The surface covered by the binder ran from a set of β-strands, across a connecting loop, to the start of a helix on the Activator of Hsp90 ATPase homolog 1-like protein from Chitinophaga (the sequence may represent a single domain). The binder was an antibody Fv. None of the designs was made or assayed, so all structures and binding effects are predictions.

Target sequence: MDRIRCYFTVNGVSKEVIFQKLPHQPRVLAEVDDVQLEFELVPEEGAHICGQAQSVTSALTDRLEKVIKQYFS

Starting binder: VH: EVQLVESGGGLVQPGGSLRLSCAASGFTYSSTYIHWVRQAPGKGLEWVASIYRSGSYTYYADSVKGRFTISADTSKNTAYLQMNSLRAEDTAVYYCARDTRLGSSRKKMYWGQGTLVTVSS VL: DIQMTQSPSSLSASVGDRVTITCRASQSIEDYLAWYQQKPGKAPKLLIYSADSLESGVPSRFSGSRSGTDFTLTISSLQPEDFATYYCQQSYEYPYTFGQGTKVEIK

Predicted starting complex, target first:
Amino acid sequence: MDRIRCYFTVNGVSKEVIFQKLPHQPRVLAEVDDVQLEFELVPEEGAHICGQAQSVTSALTDRLEKVIKQYFS
Amino acid sequence: EVQLVESGGGLVQPGGSLRLSCAASGFTYSSTYIHWVRQAPGKGLEWVASIYRSGSYTYYADSVKGRFTISADTSKNTAYLQMNSLRAEDTAVYYCARDTRLGSSRKKMYWGQGTLVTVSS
Amino acid sequence: DIQMTQSPSSLSASVGDRVTITCRASQSIEDYLAWYQQKPGKAPKLLIYSADSLESGVPSRFSGSRSGTDFTLTISSLQPEDFATYYCQQSYEYPYTFGQGTKVEIK
């Protein structure tokens, strides 16, 4: 089980994000604040958000996808 | 090149329903989101709804929440907008658009030709 | 919600003129700003993404810039095919929002 902890500045506030690659699936979970985000790993394309509430900004999503591509693809 | 073709527009009475389709062709489906954006006659652009192609994640403008439902059938490369309880203010050309940059801060929309929805007595 | 205030609402210009259209976001949107061109009866066409990046196939006379929450679309030498309505759009957060549009007309 691959797990990574990262810290991001979002709107001037440092946030801890925990990434977890799901075994045997092209899925990575990210937990930030009290919210869990789900990303799909797509071959040759990287990661994209596929399961989350409307509250997530493009800045956060794009940064999370970049980290996921770097460490899990 | 990738093409998006909207269909299903027409004339409907207030309180009625319509289902719009957005068929994608000419590509391997790789975009993460399909969007619906509308434009009332002589007016500007208003975002309506978005969906991620392979999931149930959906987003709606406050003006349509509870009345409109966006969905997708990835086996047909098609997104849908089910519009219920239609009002005169929903009269517009409805465009579908795709976001083709995965994992990028560069959100770019590429648009279909639009389909006209007229809500009138 | 993020409001996009676009100005002017319309302008008249001659072929060859330098045209500048501005868009202000009500809060920081970083560079999640795109410019679209729309001709009557047609769908919007992407010109500029990420505030200042030129879309493939768009003439180099189009350029975008950002200063804080102020964004500018510039057409360095207006051509006959550039008479259209222009929209800015933020994609920083939902709901995605557009400026009200700037109609560029022939003088």

Heavy- and light-chain residues carry the prefixes H: and L:, and target residues carry none. Numbering is sequential along each chain. Each candidate was compared with the parent sequence, the best design up to that point. This was initially the starting binder, which could not be placed on the target with confidence.

## Candidate 1

H:R106I in CDR-H3 and L:Y32D in CDR-L1 together made the binder's predicted binding worse. The pair removed a positive charge and replaced an aromatic ring with a short acid. Neither candidate nor parent had a reliable pose, so contacts could not explain the decline.

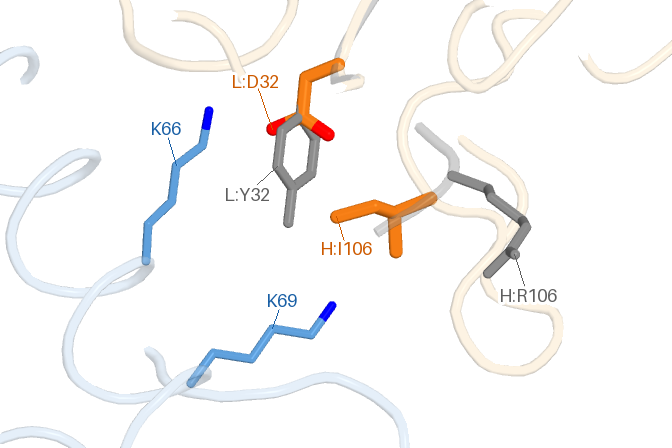
H:R106I and L:Y32D near K66 and K69, with the parent overlaid on the new pose; in all close-ups, old side chains are gray, new ones orange and target residues blue. Throughout, dashed lines are the polar contacts of just the one model drawn; a bond that most other predictions lack is treated as absent in the text.

## Candidate 2

The computed effect of L:Y32I was unfavorable for binding. Isoleucine kept hydrophobic bulk in CDR-L1 but lacked the ring and hydroxyl. Placement remained uncertain, although the result suggested that hydrophobicity alone could not replace this tyrosine.

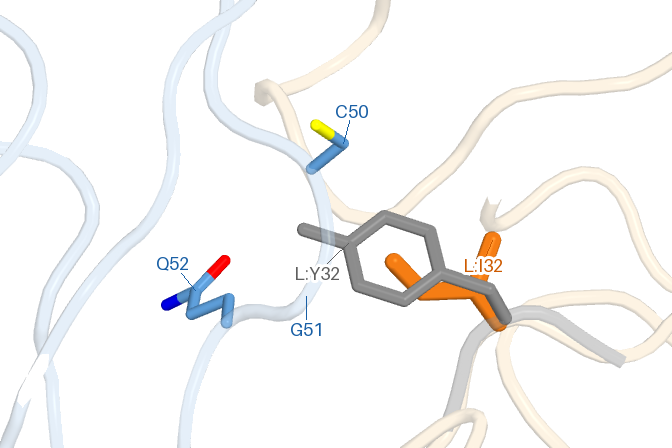
L:Y32I near C50, G51 and Q52, with the parent overlaid on the new pose.

## Candidate 3

When H:Y33F was introduced into CDR-H1, predicted binding held roughly steady. The phenylalanine packed against I49 on a target strand, whereas the tyrosine had had no dependable placement. Losing the hydroxyl apparently cost little in this background, but the substitution was not retained.

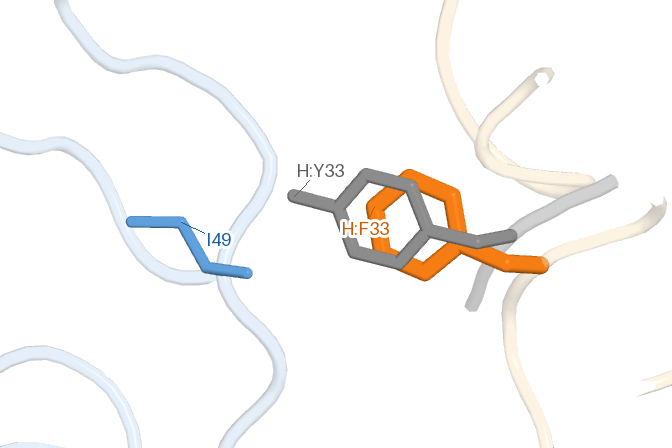
H:Y33F beside I49.

## Candidate 4

Variant H:Y59T, in CDR-H2, had lower predicted affinity than the parent sequence. Threonine preserved a hydroxyl but lost the ring's reach and surface area. That loss may have mattered, though no trustworthy contacts were available to show it.

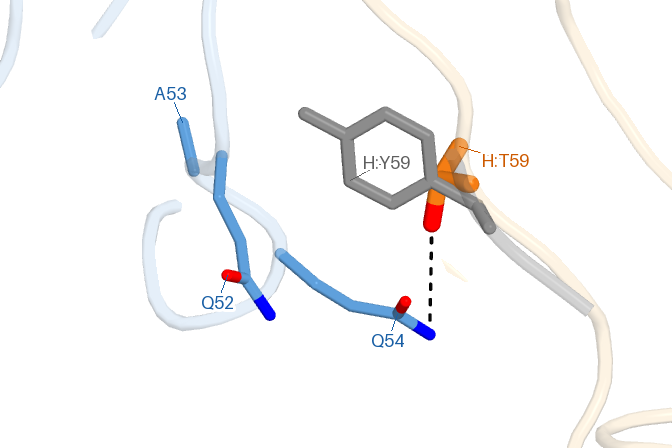
H:Y59T near Q52, A53 and Q54.

## Candidate 5

H:Y57T was predicted to make the Fv bind less well. It shortened another CDR-H2 tyrosine to a small, β-branched residue. The pose was again unresolved, so a need for the ring could only be inferred.

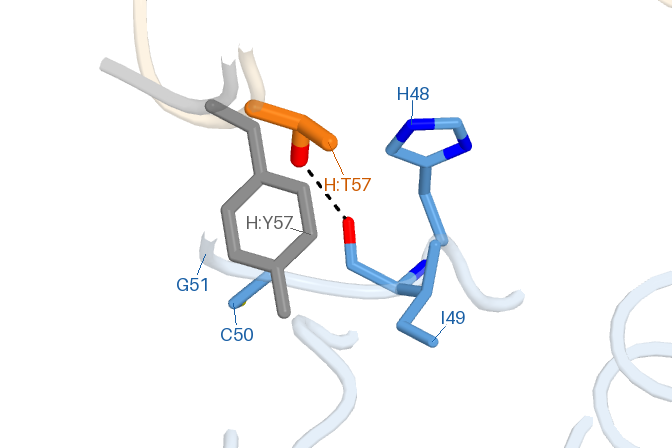
H:Y57T near H48, I49, C50 and G51, with the parent overlaid on the new pose.

## Candidate 6

For H:D99E, at the base of CDR-H3, the modelled effect on binding was unfavorable. The charge was conserved and the side chain lengthened by one methylene. No dependable pose emerged, and the cause remained unclear.

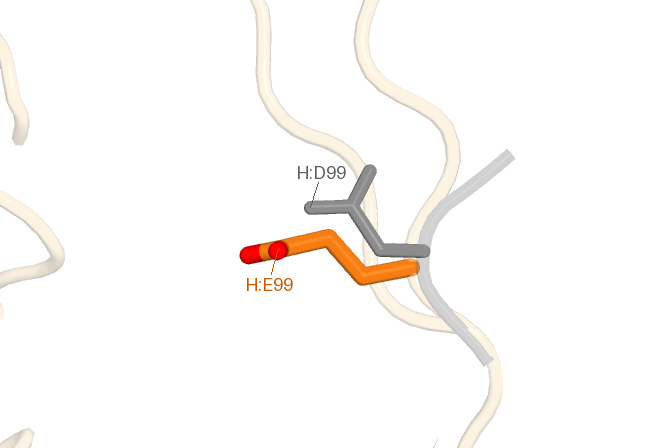
H:D99E, with the parent overlaid on the new pose and no target residue close enough to draw.

## Candidate 7

When H:Y52S in CDR-H2 and L:Y92S in CDR-L3 were introduced together, predicted binding declined. Both exchanged a large aromatic side chain for a small polar one. The binder still lacked a convincing placement, and neither substitution could be singled out.

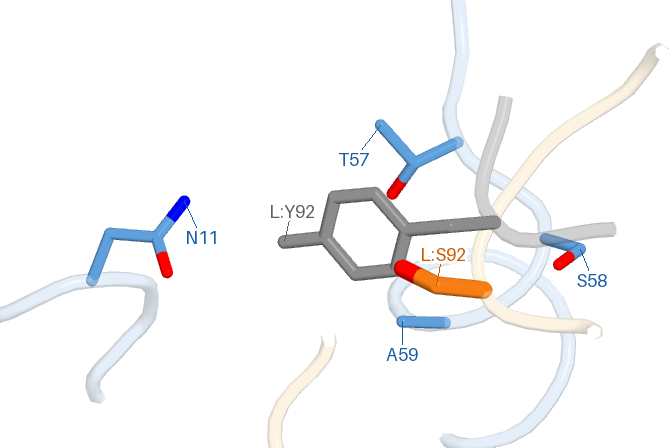
L:Y92S near N11, T57, S58 and A59.

## Candidate 8

Variant H:Y52L showed decreased computed affinity relative to the parent sequence. Leucine offered nonpolar surface but neither a flat ring nor side-chain hydrogen bonding. Either might have been missed, but the uncertain pose could not distinguish them.

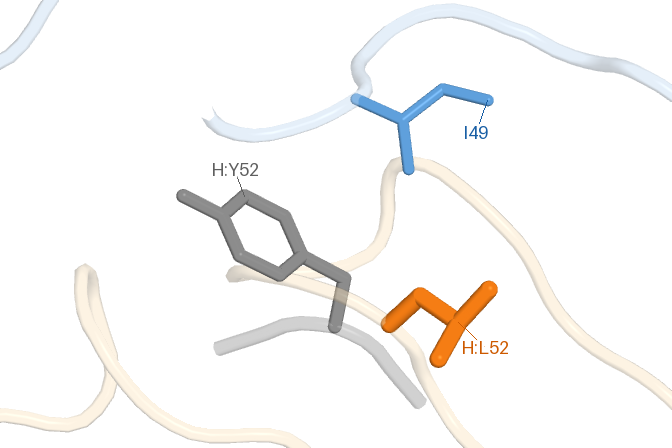
H:Y52L near I49, with the parent overlaid on the new pose.

## Candidate 9

L:Y92E made the Fv bind far better in the prediction. Where the tyrosine had had no reliable position, the CDR-L3 glutamate packed against T57 and formed a main-chain hydrogen bond with S58. Its side chain also hydrogen-bonded to the backbone of S58 and A59.

These target residues begin a helix, where exposed amide groups and a partial positive charge suit a carboxylate. The glutamate therefore probably anchored the binder by capping the helix. This candidate became the parent sequence.

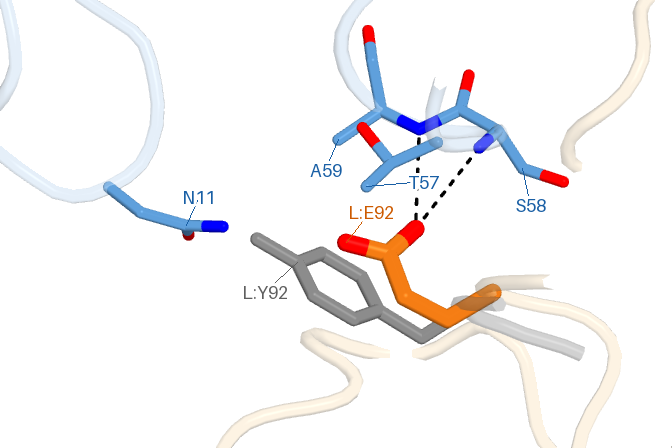
L:Y92E with N11, T57, S58 and A59.

## Candidate 10

The predicted effect of L:E93L, the next position in CDR-L3, was favorable. The glutamate had only grazed T57, whereas leucine packed against it. Elsewhere, H:K107 gained a salt bridge with D62. A nonpolar side chain plausibly suited the threonine's methyl group better, and it also removed a charge adjacent to L:E92. The substitution was carried forward.

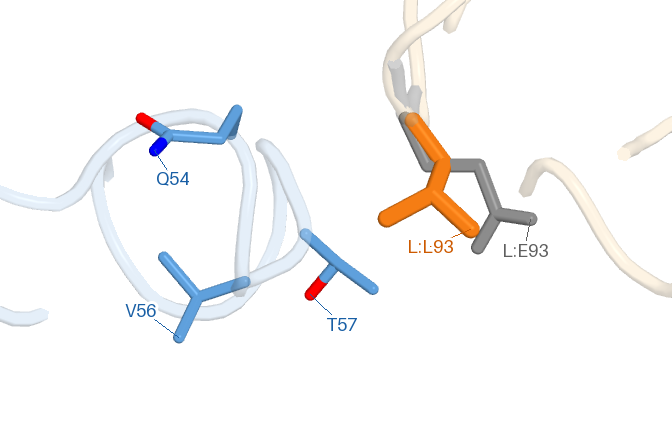
L:E93L with Q54, V56 and T57.

## Candidate 11

When H:T100V and H:K107R were introduced into CDR-H3, modelled binding improved. Neither threonine nor valine at H:100 made a persistent target contact. H:R107 kept the lysine's salt bridge with D62 and added packing and a hydrogen bond to S58. The L:E92 backbone gained a further hydrogen bond to S58, while L:E30 lost its packing on N11.

Arginine's broad guanidinium group could engage neighboring helix residues at once, a plausible source of the gain. The substitutions were not tested separately, however, and both entered the parent sequence.

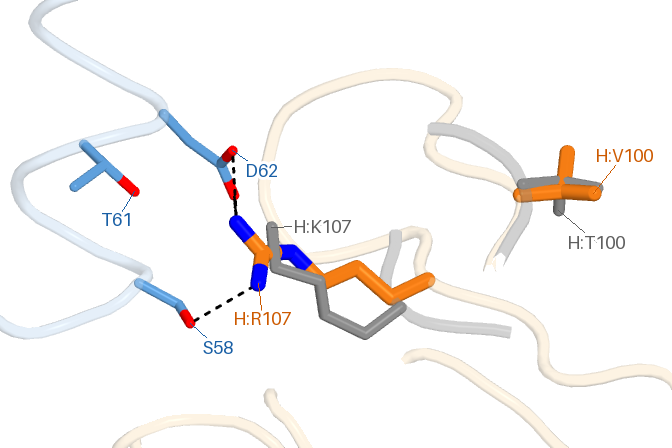
H:K107R and H:T100V, with S58, T61 and D62.

## Candidate 12

The variant combining H:S104K in CDR-H3 with L:Y32R in CDR-L1 had far lower predicted affinity. In the parent, H:S104 only brushed D62. L:Y32 packed on S58, A59 and D62 and hydrogen-bonded to D62 and the S58 backbone. The candidate had no reliable pose.

Added positive charge near an aspartate was evidently insufficient. Loss of the tyrosine's fit against the helix was a likely cause, consistent with candidate 2, but the lysine may also have contributed.

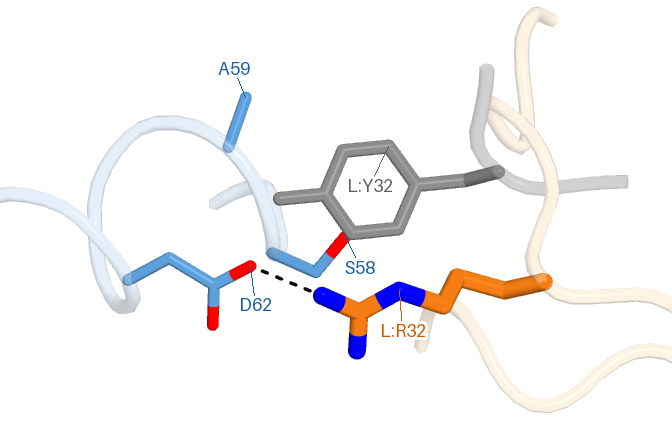
L:Y32R with S58, A59 and D62.

## Candidate 13

H:R53F in CDR-H2 and H:R107Y in CDR-H3 were together predicted to make binding worse. H:R53 had formed a salt bridge with E40, whereas phenylalanine found no lasting contact. H:Y107 packed on S58 and D62 and hydrogen-bonded to D62, but lost the arginine's salt bridge and its hydrogen bond to S58. The H:S31 backbone gained a hydrogen bond to H48, and H:Y59 lost its bond to the A53 backbone.

These acidic sites appeared to prefer charged partners, although the cost could not be divided between the substitutions.

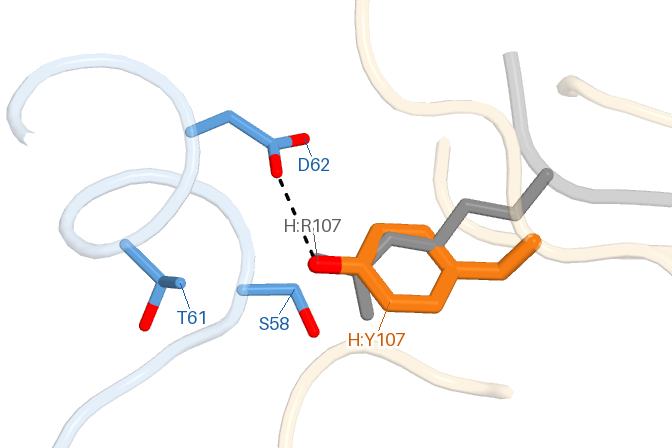
H:R107Y with S58, T61 and D62.

## Candidate 14

The computed effect of H:S30T, in CDR-H1, was essentially neutral. Serine had made only marginal contact with E45, and threonine made no consistent contact. The added methyl group probably mattered little at this peripheral position, and the parent sequence was kept.

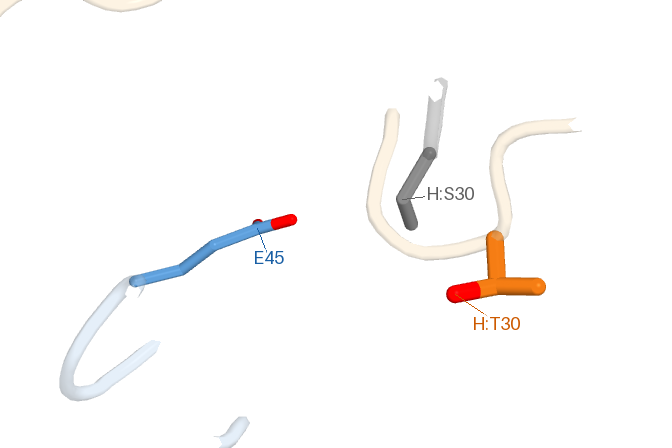
H:S30T near E45.

## Candidate 15

When H:Y52D in CDR-H2 and L:Y94F in CDR-L3 were introduced, predicted binding declined sharply. H:Y52 had hydrogen-bonded to E40 and packed on E40, H48 and C50, whereas aspartate only skimmed C50, G51 and Q52. L:Y94 had packed on A53 and Q54, whereas phenylalanine merely grazed S55.

H:Y33 also lost its packing and hydrogen bond at I49, and H:Y57 its packing on C50. New contacts from H:Y29 and H:S30 to E45 did not compensate. The binder seemed to have shifted along the strands, possibly because aspartate lacked the ring and was repelled by E40. A contribution from L:Y94F could not be excluded.

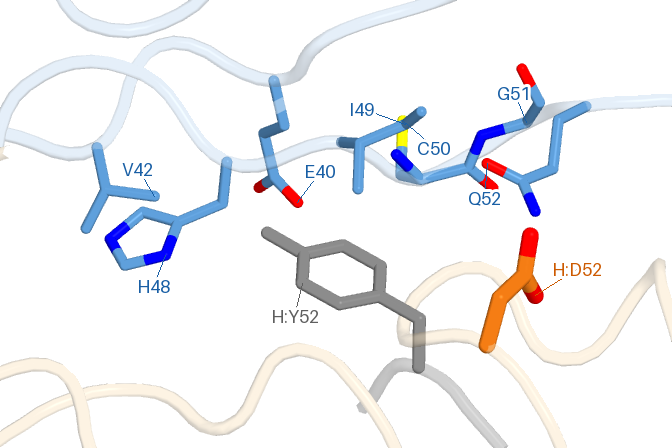
H:Y52D with E40, H48, C50, G51 and Q52.

## Final design and target preferences

Candidate 11 was the best design overall, carrying L:Y92E, L:E93L, H:T100V and H:K107R. Its predicted binding was far better than that of the starting binder, and its interface was modelled with moderate confidence.

Final binder: VH: EVQLVESGGGLVQPGGSLRLSCAASGFTYSSTYIHWVRQAPGKGLEWVASIYRSGSYTYYADSVKGRFTISADTSKNTAYLQMNSLRAEDTAVYYCARDVRLGSSRRKMYWGQGTLVTVSS VL: DIQMTQSPSSLSASVGDRVTITCRASQSIEDYLAWYQQKPGKAPKLLIYSADSLESGVPSRFSGSRSGTDFTLTISSLQPEDFATYYCQQSELYPYTFGQGTKVEIK

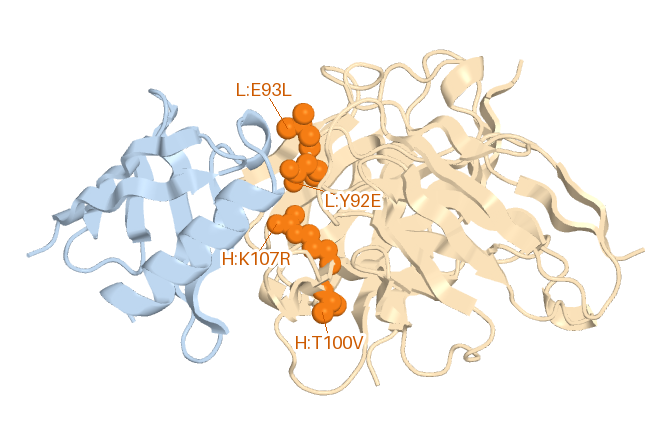
The final complex, with the target pale blue, the binder pale orange and side chains that differ from the start shown as orange spheres.

At the start of the helix, the predictions favored glutamate at L:92 to meet the backbone of S58 and A59, the largest single gain. They also favored a nonpolar residue at L:93 against T57, tyrosine at L:32 along the helix, and a basic residue at H:107 opposite D62, with arginine also reaching S58.

Along the strands, they favored aromatic surface with selected polar contacts. H:Y52 and H:R53 engaged E40, H:Y57 hydrogen-bonded to E38 and covered C50 and G51, and H:Y33 lay on H48 and I49. H:Y59 and L:Y94 covered A53 and Q54.

The predictions argued against replacing L:Y32, H:Y52, H:Y57 or H:Y59 with nonaromatic residues, and against lengthening H:D99. With less certainty, because the evidence came from paired substitutions, they also disfavored placing an acid opposite E40 or giving up the salt bridges to E40 and D62.